Side-chain swaps in a nanobody directed at a bacterial RNA-binding S4 domain-containing protein

Target sequence: MRLDKYLQVTGLIKRRALANEACKLGLVKVNGVAAKATREVGVDDVIDISLARREMSIKVLQLISGNSLKKTIRHEYFSVLKDVEKTVVDDFWQDNPDE

Starting nanobody sequence: EVQLQASGGGLVQAGGSLRLSCAASGRTDDIDTMAWFRQAPGKEREFVTAILLEFGVKSYTDSVKGRFTISRDNAKNTVYLEMNSLKPEDTAVYYCATSDSPSKELVRRPGIYDYWGQGTQVTVSS

The two are predicted to dock like this:
């Protein structure tokens, strides 16, 4: 399964166009190396995803054969190694009302 | 179905600062990119900056790099343009726009933007 489809099917990135662009921007790494959207996903691959508000790492446990993956069974197909939320856009609260 | 309200323009001396705001309302879930364009009298509308909302990736036209900063407020569907070290050549009507395209390569093209604000005037005196 292509990396961009994998990211969409797992729900890690909401839409395939977004997943494809994330790969083009170098925001997705497979086994520590920036990966193209066309890279085939394999068992034991470690996928790192950097988004504006989230850093994630997952390990592939099983290959996916369908077009979607239910949330209740995701733990059978990949494990979450890291999921860190980022806080953004607090500068406007501090800069403008210095009175 | 997206409404954009741009504000924050005004008259400022060269070297001064302004902050523009663009508030999006309506069907905002499909917005992937927000941008600022500007149009000086007698000139074509030109790209200033954009942000890819999902990734936080920003793009700036060369003439504003280091002086202008685009940012967003998650809670309000609002983007801002912080303009510092303003020059007379920054004088223009500033327009905000939104697109459902996530492509960094296309963000400079006005044709990808489906919704536009009314614009806000920025005037920089020498």
């Amino acid at each position: 399964m292509r990396l961009d489809k994998y990211l969409q099917v797992t729900g890690l990135i909401k839409r395939r166009a977004l997943a494809n662009e994330a790969c083009k921007l170098g925001l997705v790494k497979v086994n520590g190396v920036a990966a193209k959207a066309t890279r085939e996903v394999g068992v034991d691959d470690v996928i790192d995803i950097s988004l504006a508000r989230r850093e994630m790492s997952i390990k592939v446990l099983q290959l996916i054969s369908g077009n979607s993956l239910k949330k209740t069974i995701r733990h059978e197909y990949f494990s979450v190694l890291k999921d860190v939320e980022k806080t953004v856009v607090d500068d406007f609260w501090q800069d403008n009302p210095d009175e | 179905e997206v409404q954009l309200q741009a504000s924050g323009g005004g008259l400022v001396q060269a070297g001064g600062s302004l902050r523009l705001s663009c508030a999006a309302s309506g069907r905002t879930d499909d917005i992937d990119t927000m941008a600022w364009f500007r149009q000086a009298p007698g000139k074509e509308r030109e790209f200033v900056t954009a942000i890819l909302l999902e990734f936080g990736v920003k793009s700036y036209t060369d003439s504003v790099k280091g002086r202008f900063t685009i940012s967003r407020d998650n809670a309000k569907n609002t983007v801002y343009l912080e303009m510092n070290s303003l020059k007379p050549e920054d004088t223009a009507v500033y327009y905000c726009a939104t697109s459902d395209s996530p492509s960094k390569e296309l963000v400079r093209r006005p044709g990808i933007y489906d919704y536009w604000g009314q614009g806000t005037q920025v005037t920089v005196s020498s």

The site centred on a helical stretch of the target bearing Ala17, Leu18, Glu21, Ala22 and Leu25, bordered by Arg15, Leu27, Leu51, Ala52 and Arg53. The nanobody approached it with all three CDR loops and part of its framework. All structures and effects reported here were computed, and none was measured. Residues are numbered sequentially along each chain, and every swap was made in the binder, on the running best at the time.

1. D114N was predicted to boost binding. Neither Asp114 nor Asn114, in CDR3, held a steady contact with the target, so the contacts did not explain the gain from removing this negative charge. The mutant became the running best.

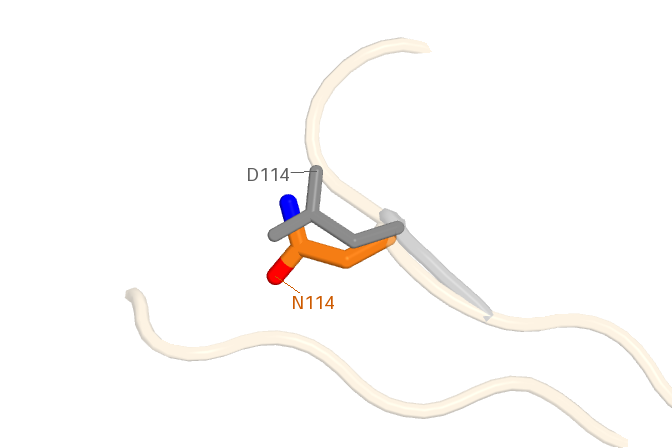
Close-up of D114N with the old binder laid onto the new pose and no target residue near enough to draw; in all close-ups the old side chain is gray, the new one orange and target residues blue. Throughout, dashed lines are the polar contacts of just the one model drawn; only those that persist from model to model count as bonds in the text.

2. Following K104Y, the complex showed improved predicted binding. Like the lysine, Tyr104 in CDR3 made a backbone hydrogen bond to target Glu21 and rested against target Leu25, but it added a hydrogen bond to target Glu99. Binder Arg72 also ceased to crowd the like-charged target Arg53. Either change may have helped, as may an aromatic ring beside a leucine. The swap was kept.

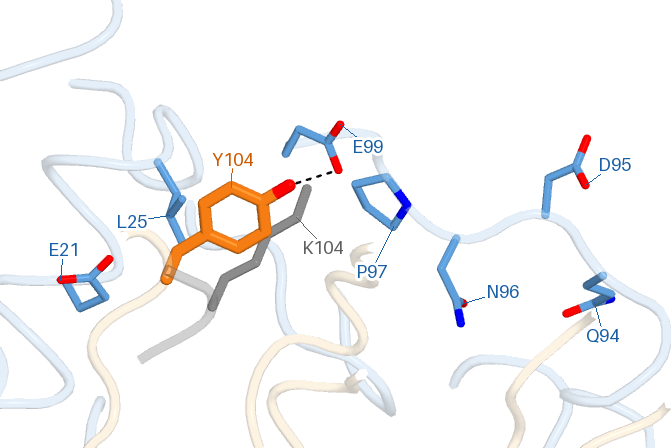
K104Y, with target Glu21, Leu25 and Glu99.

3. V57R made the binder far inferior to the running best in predicted binding. Val57 in CDR2 had only grazed target Leu25 and Leu27, and the mutant could not be placed reliably on the target. A long, charged side chain was probably a poor fit beside these leucines.

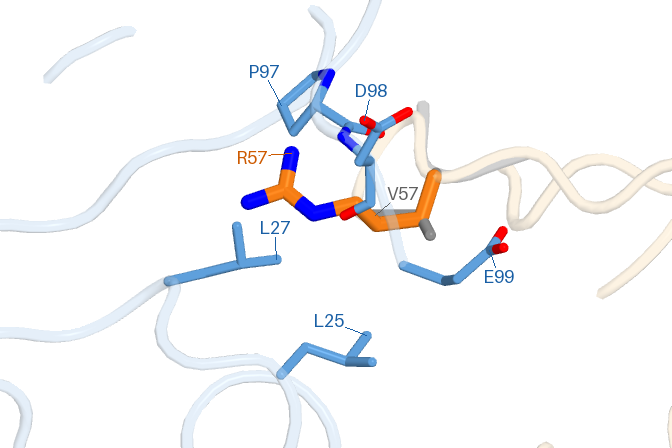
V57R laid onto the earlier design's pose, with target Leu25 and Leu27.

4. V57F came out far behind the running best in the predictions. Phe57 lay more fully against target Leu25 and Leu27 than valine had, but the binder shifted and its Glu54 lost contact with target Leu18. Since a charged and a hydrophobic replacement both fared badly, size was the likelier problem.

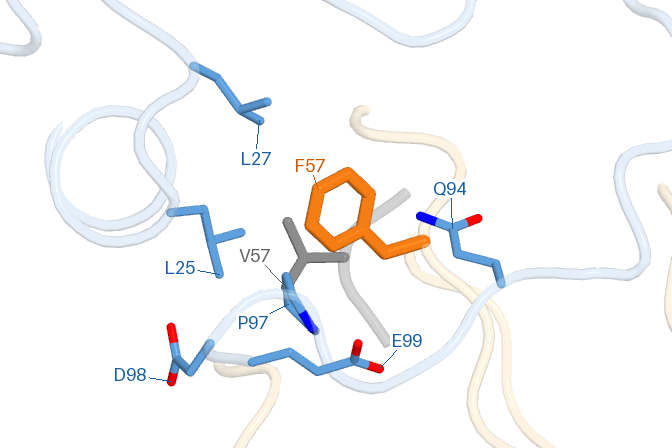
V57F, with target Leu25 and Leu27.

5. The E54R mutant was predicted to bind far less tightly than the running best. Glu54 in CDR2 had leaned on target Leu18 and shared a backbone-to-backbone hydrogen bond with target Ala52; with arginine, no dependable binding arrangement emerged. A bulky cation may have been unwelcome near target Lys14 and Arg15.

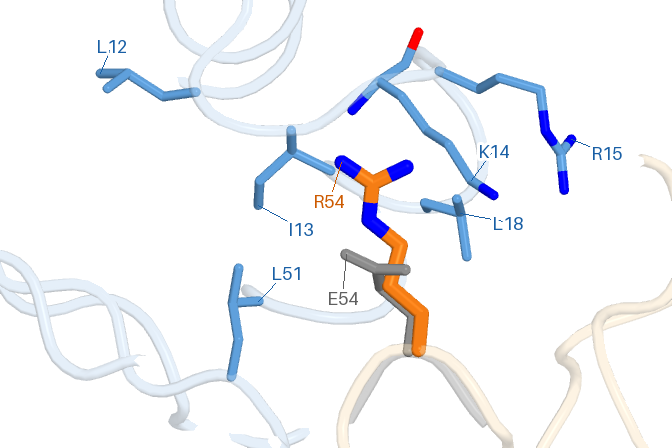
E54R laid onto the earlier design's pose, with target Lys14, Arg15, Leu18 and Leu51.

6. With D32L/L53F, predicted binding went down sharply. Asp32 in CDR1 had formed a salt bridge with target Arg15, whereas Leu32 merely brushed target Arg15 and Leu18. Phe53 in CDR2, like the leucine before it, scarcely reached target Ala52, and the binder moved. The lost salt bridge was a plausible cause, but the two swaps were not separated.

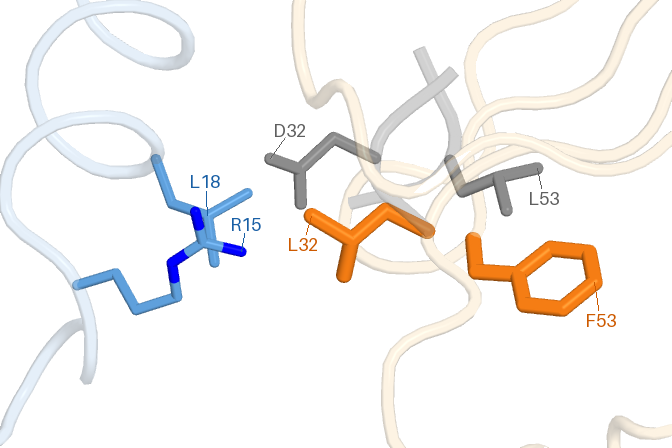
D32L/L53F, with target Arg15 and Leu18.

7. D29E/G56L greatly reduced predicted binding. In CDR1, Glu29 gave up the faint contact of Asp29 with target Lys14. In CDR2, Leu56 settled against target Ala52 but lacked the backbone hydrogen bond from Gly56 to target Asn96, and binder Arg72 again approached target Arg53. The loop may have needed glycine's flexibility, although neither swap could be blamed alone.

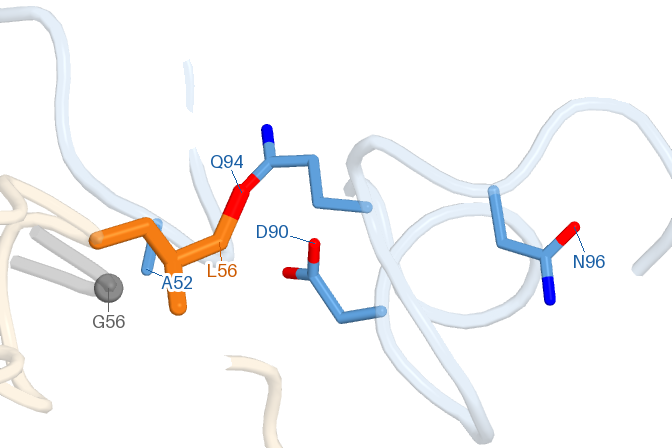
G56L, with target Ala52 and Asn96.

8. Following P102I, the complex showed impaired predicted binding. Proline and isoleucine at this CDR3 position both sat against target Ala17 and Leu18, so the contacts offered no explanation. Proline restricts the backbone and may have held the loop in a suitable shape.

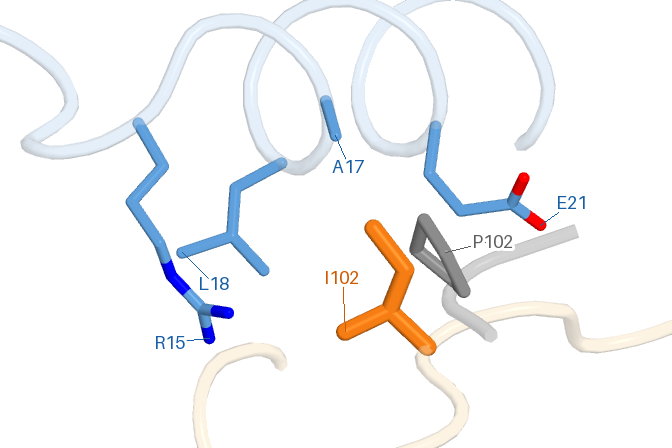
P102I, with target Ala17 and Leu18.

9. K58H left the binder on par with the running best in predicted binding. Lys58 in CDR2 had lain against target Asn96, while His58 made only glancing contact with target Asp98. This contact with the target's acidic tail apparently mattered little, and lysine was retained.

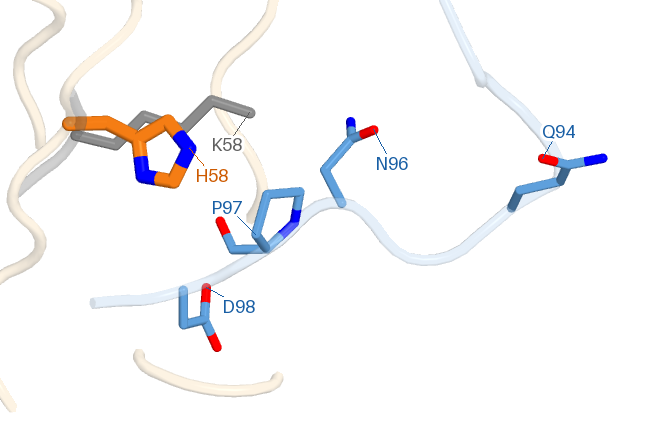
K58H, with target Asn96 and Asp98.

10. E54L/P110L came out ahead of the running best in the predictions. In a shifted pose, Leu54 preserved the backbone hydrogen bond to target Ala52 and the contact with target Leu18, and also reached target Leu51. Position 110 in CDR3 had no lasting target contact before or after. A leucine between two target leucines made chemical sense, but this mutant could not apportion the credit. Both swaps were carried forward.

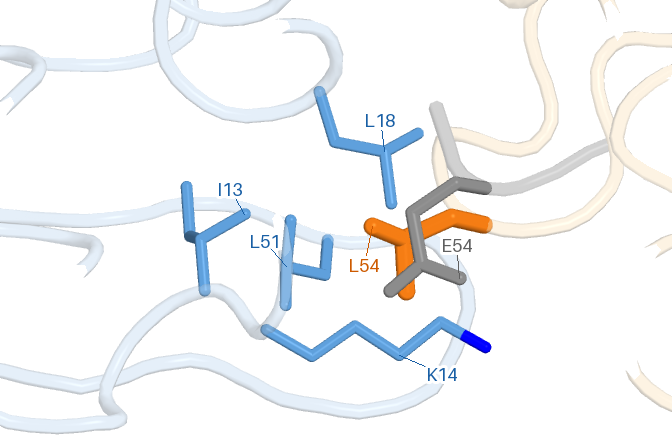
E54L, with target Leu18 and Leu51.

11. The D29G mutant was predicted to bind about as tightly as the running best. Asp29 had no steady partner in this background, and Gly29 only skimmed target Lys14 as the pose shifted. The side chain seemed dispensable, and the swap was not adopted.

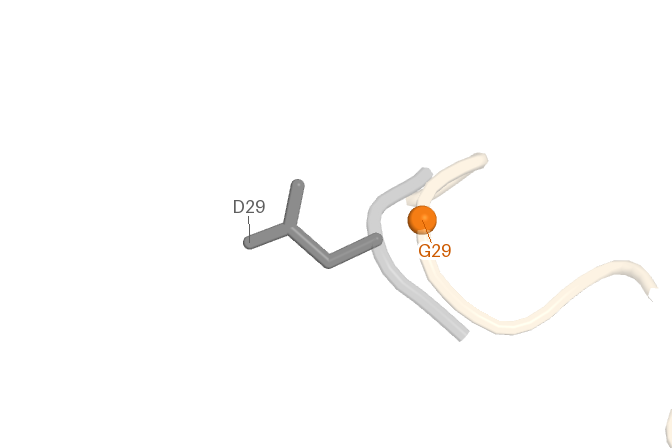
D29G, with no target residue near enough to draw.

12. With D32E, predicted binding went down. Glu32 kept the salt bridge to target Arg15, added one to target Lys14 and touched target Leu18, yet the binder was displaced. The extra methylene may have bought these contacts at the expense of the overall fit, suggesting that length mattered here as well as charge.

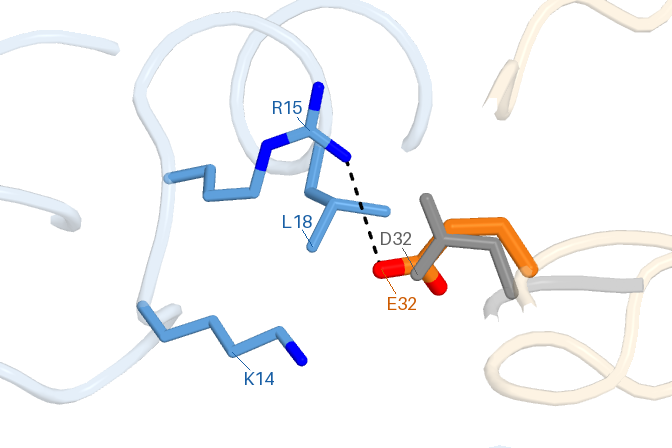
D32E, with target Lys14, Arg15 and Leu18.

13. L54E/Y104R reduced predicted binding by a large margin. Glu54 maintained the backbone bond to target Ala52 but lost the leucine's packing against target Leu18 and Leu51. Arg104 reproduced the tyrosine's contacts with target Glu21 and Leu25. Both swaps put charge beside nonpolar surface, and either could have contributed.

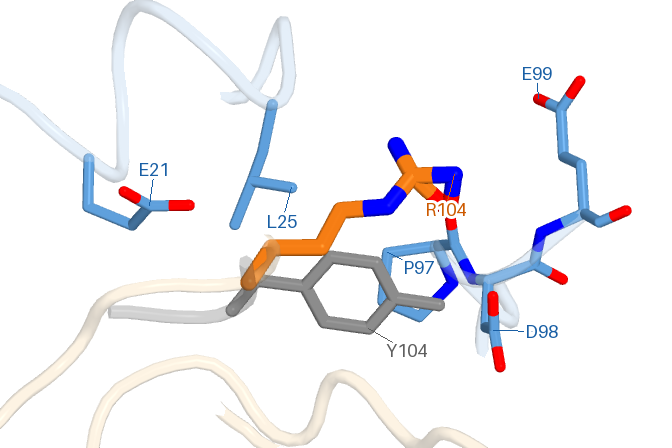
Y104R, with target Glu21 and Leu25.

14. Following L54M, the complex showed weaker predicted binding. Met54 retained the contacts with target Leu18, Leu51 and Ala52 and extended to target Lys14, while the pose shifted. Hydrophobicity alone thus seemed insufficient; the compact, branched leucine probably fitted better than the longer, more flexible methionine.

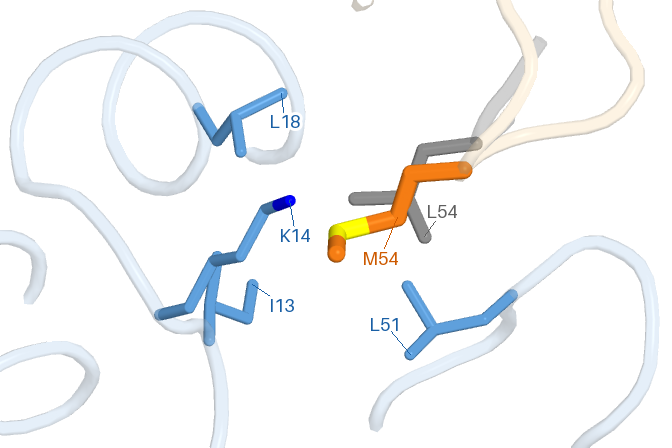
L54M, with target Lys14, Leu18 and Leu51.

15. D29G/S101T put the binder on par with the running best in predicted binding. The pose moved and Gly29 again grazed target Lys14, while neither serine nor threonine at position 101 in CDR3 engaged the target steadily. As D29G alone had been neutral, the added methyl group appeared to matter little. Neither swap was kept.

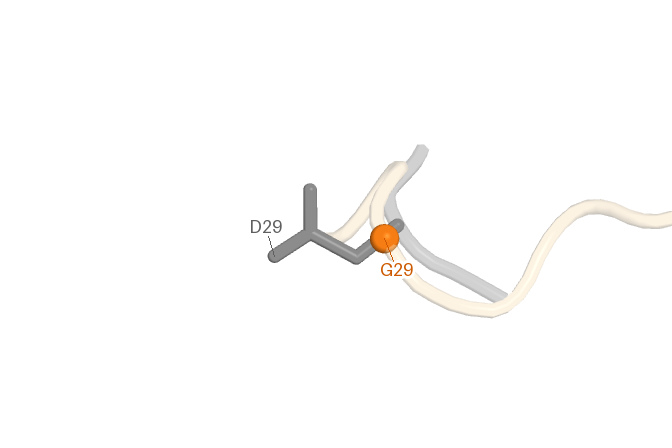
D29G as part of D29G/S101T, with no target residue near enough to draw.

16. Y104R on its own fell behind the running best in the predictions. Arg104 kept the backbone hydrogen bond to target Glu21 and the contact with target Leu25, though the binder shifted. Tyrosine had now outperformed both lysine and arginine, perhaps because its ring covered the leucine better. The loss was smaller than with L54E/Y104R, implying that Leu54 also contributed.

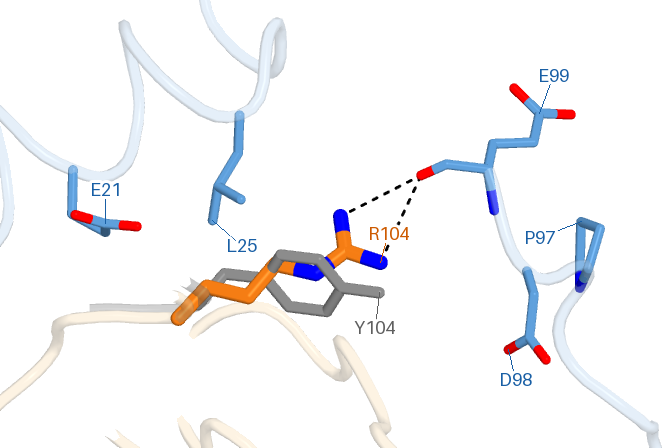
Y104R, with target Glu21, Leu25 and Glu99.

17. The L106D mutant was predicted to bind about as tightly as the running best. The pose shifted, but neither residue at this CDR3 position made a persistent target contact, which probably explained why so different a side chain was tolerated. Leucine was retained.

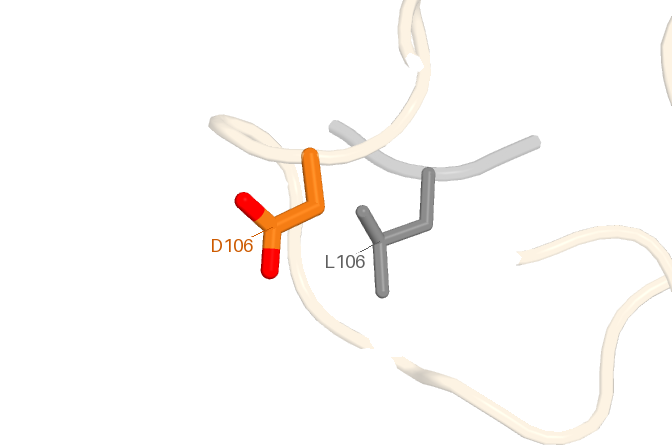
L106D, with no target residue near enough to draw.

18. With D30N, predicted binding stayed essentially unchanged. Neither Asp30 nor Asn30 in CDR1 held on to the target. Framework Asn74 gained a contact with target Val88, without evident benefit, and the swap was not adopted.

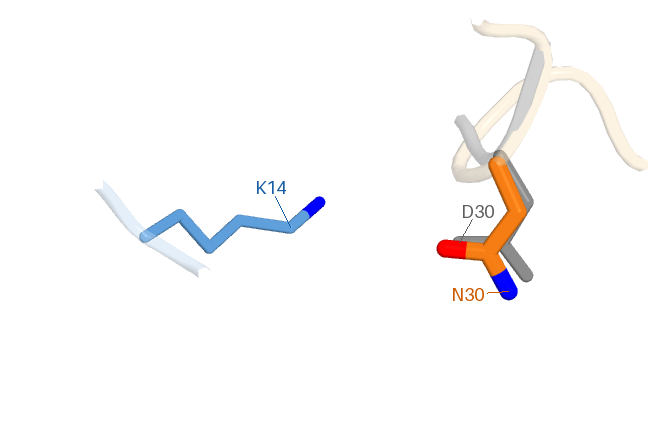
D30N, with target Lys14.

19. P102I, now in the background containing E54L/P110L, greatly reduced predicted binding. Ile102 still met target Ala17 and Leu18, but the binder changed position. The loss in both backgrounds supported the inference that proline's shape or rigidity mattered more than nonpolar contact alone.

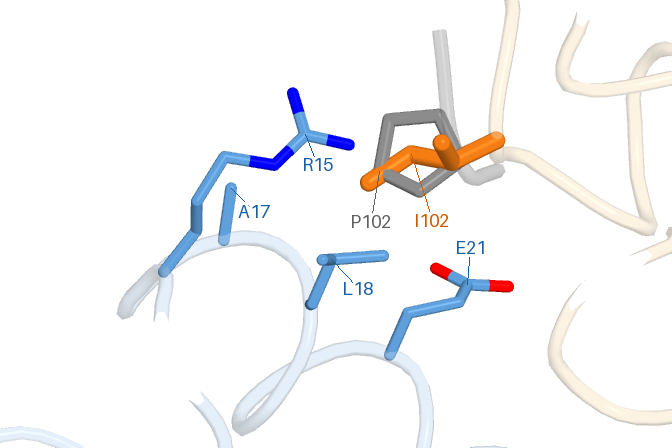
P102I, with target Arg15, Ala17, Leu18 and Glu21.

The best design overall was mutant 10, carrying E54L/K104Y/P110L/D114N. It was predicted to bind far better than the starting nanobody, with a confidently modelled interface.

Final nanobody sequence: EVQLQASGGGLVQAGGSLRLSCAASGRTDDIDTMAWFRQAPGKEREFVTAILLLFGVKSYTDSVKGRFTISRDNAKNTVYLEMNSLKPEDTAVYYCATSDSPSYELVRRLGIYNYWGQGTQVTVSS

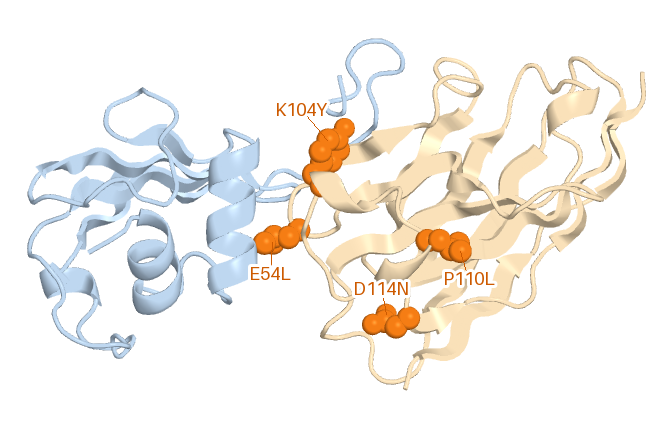
The whole final complex, with the target pale blue, the binder pale orange and side chains that differ from the start as orange spheres.

The predictions favored close-fitting nonpolar cover of the target's helix and its neighbouring leucines. Binder Phe55, which was never varied, lay at the centre, against target Leu18, Glu21, Ala22, Leu25, Leu27 and Leu51. Around it, the preferred residues were leucine at 54 against target Leu18 and Leu51, proline at 102 against target Ala17 and Leu18, and tyrosine at 104 against target Leu25. Backbone hydrogen bonds joined binder positions 54 and 104 to target Ala52 and Glu21, respectively. At the rim, the short acid Asp32 was favored opposite target Arg15. Binder Asn74 rested on target Arg53, and Lys58 formed a salt bridge with target Asp91, although histidine had been tolerated at 58 earlier.

The predictions disfavored enlarging Val57, lengthening Asp32, replacing Pro102, and placing a charged residue at 54 or 104 or methionine at 54. They also argued against leucine at 32 or 56, though each was seen only in a double swap. Binder positions 29, 30, 101 and 106 accepted some substitutions without gain. Added contacts were no guarantee of better predicted binding: V57F, D32E and L54M each gained some, shifted the binder and fell behind.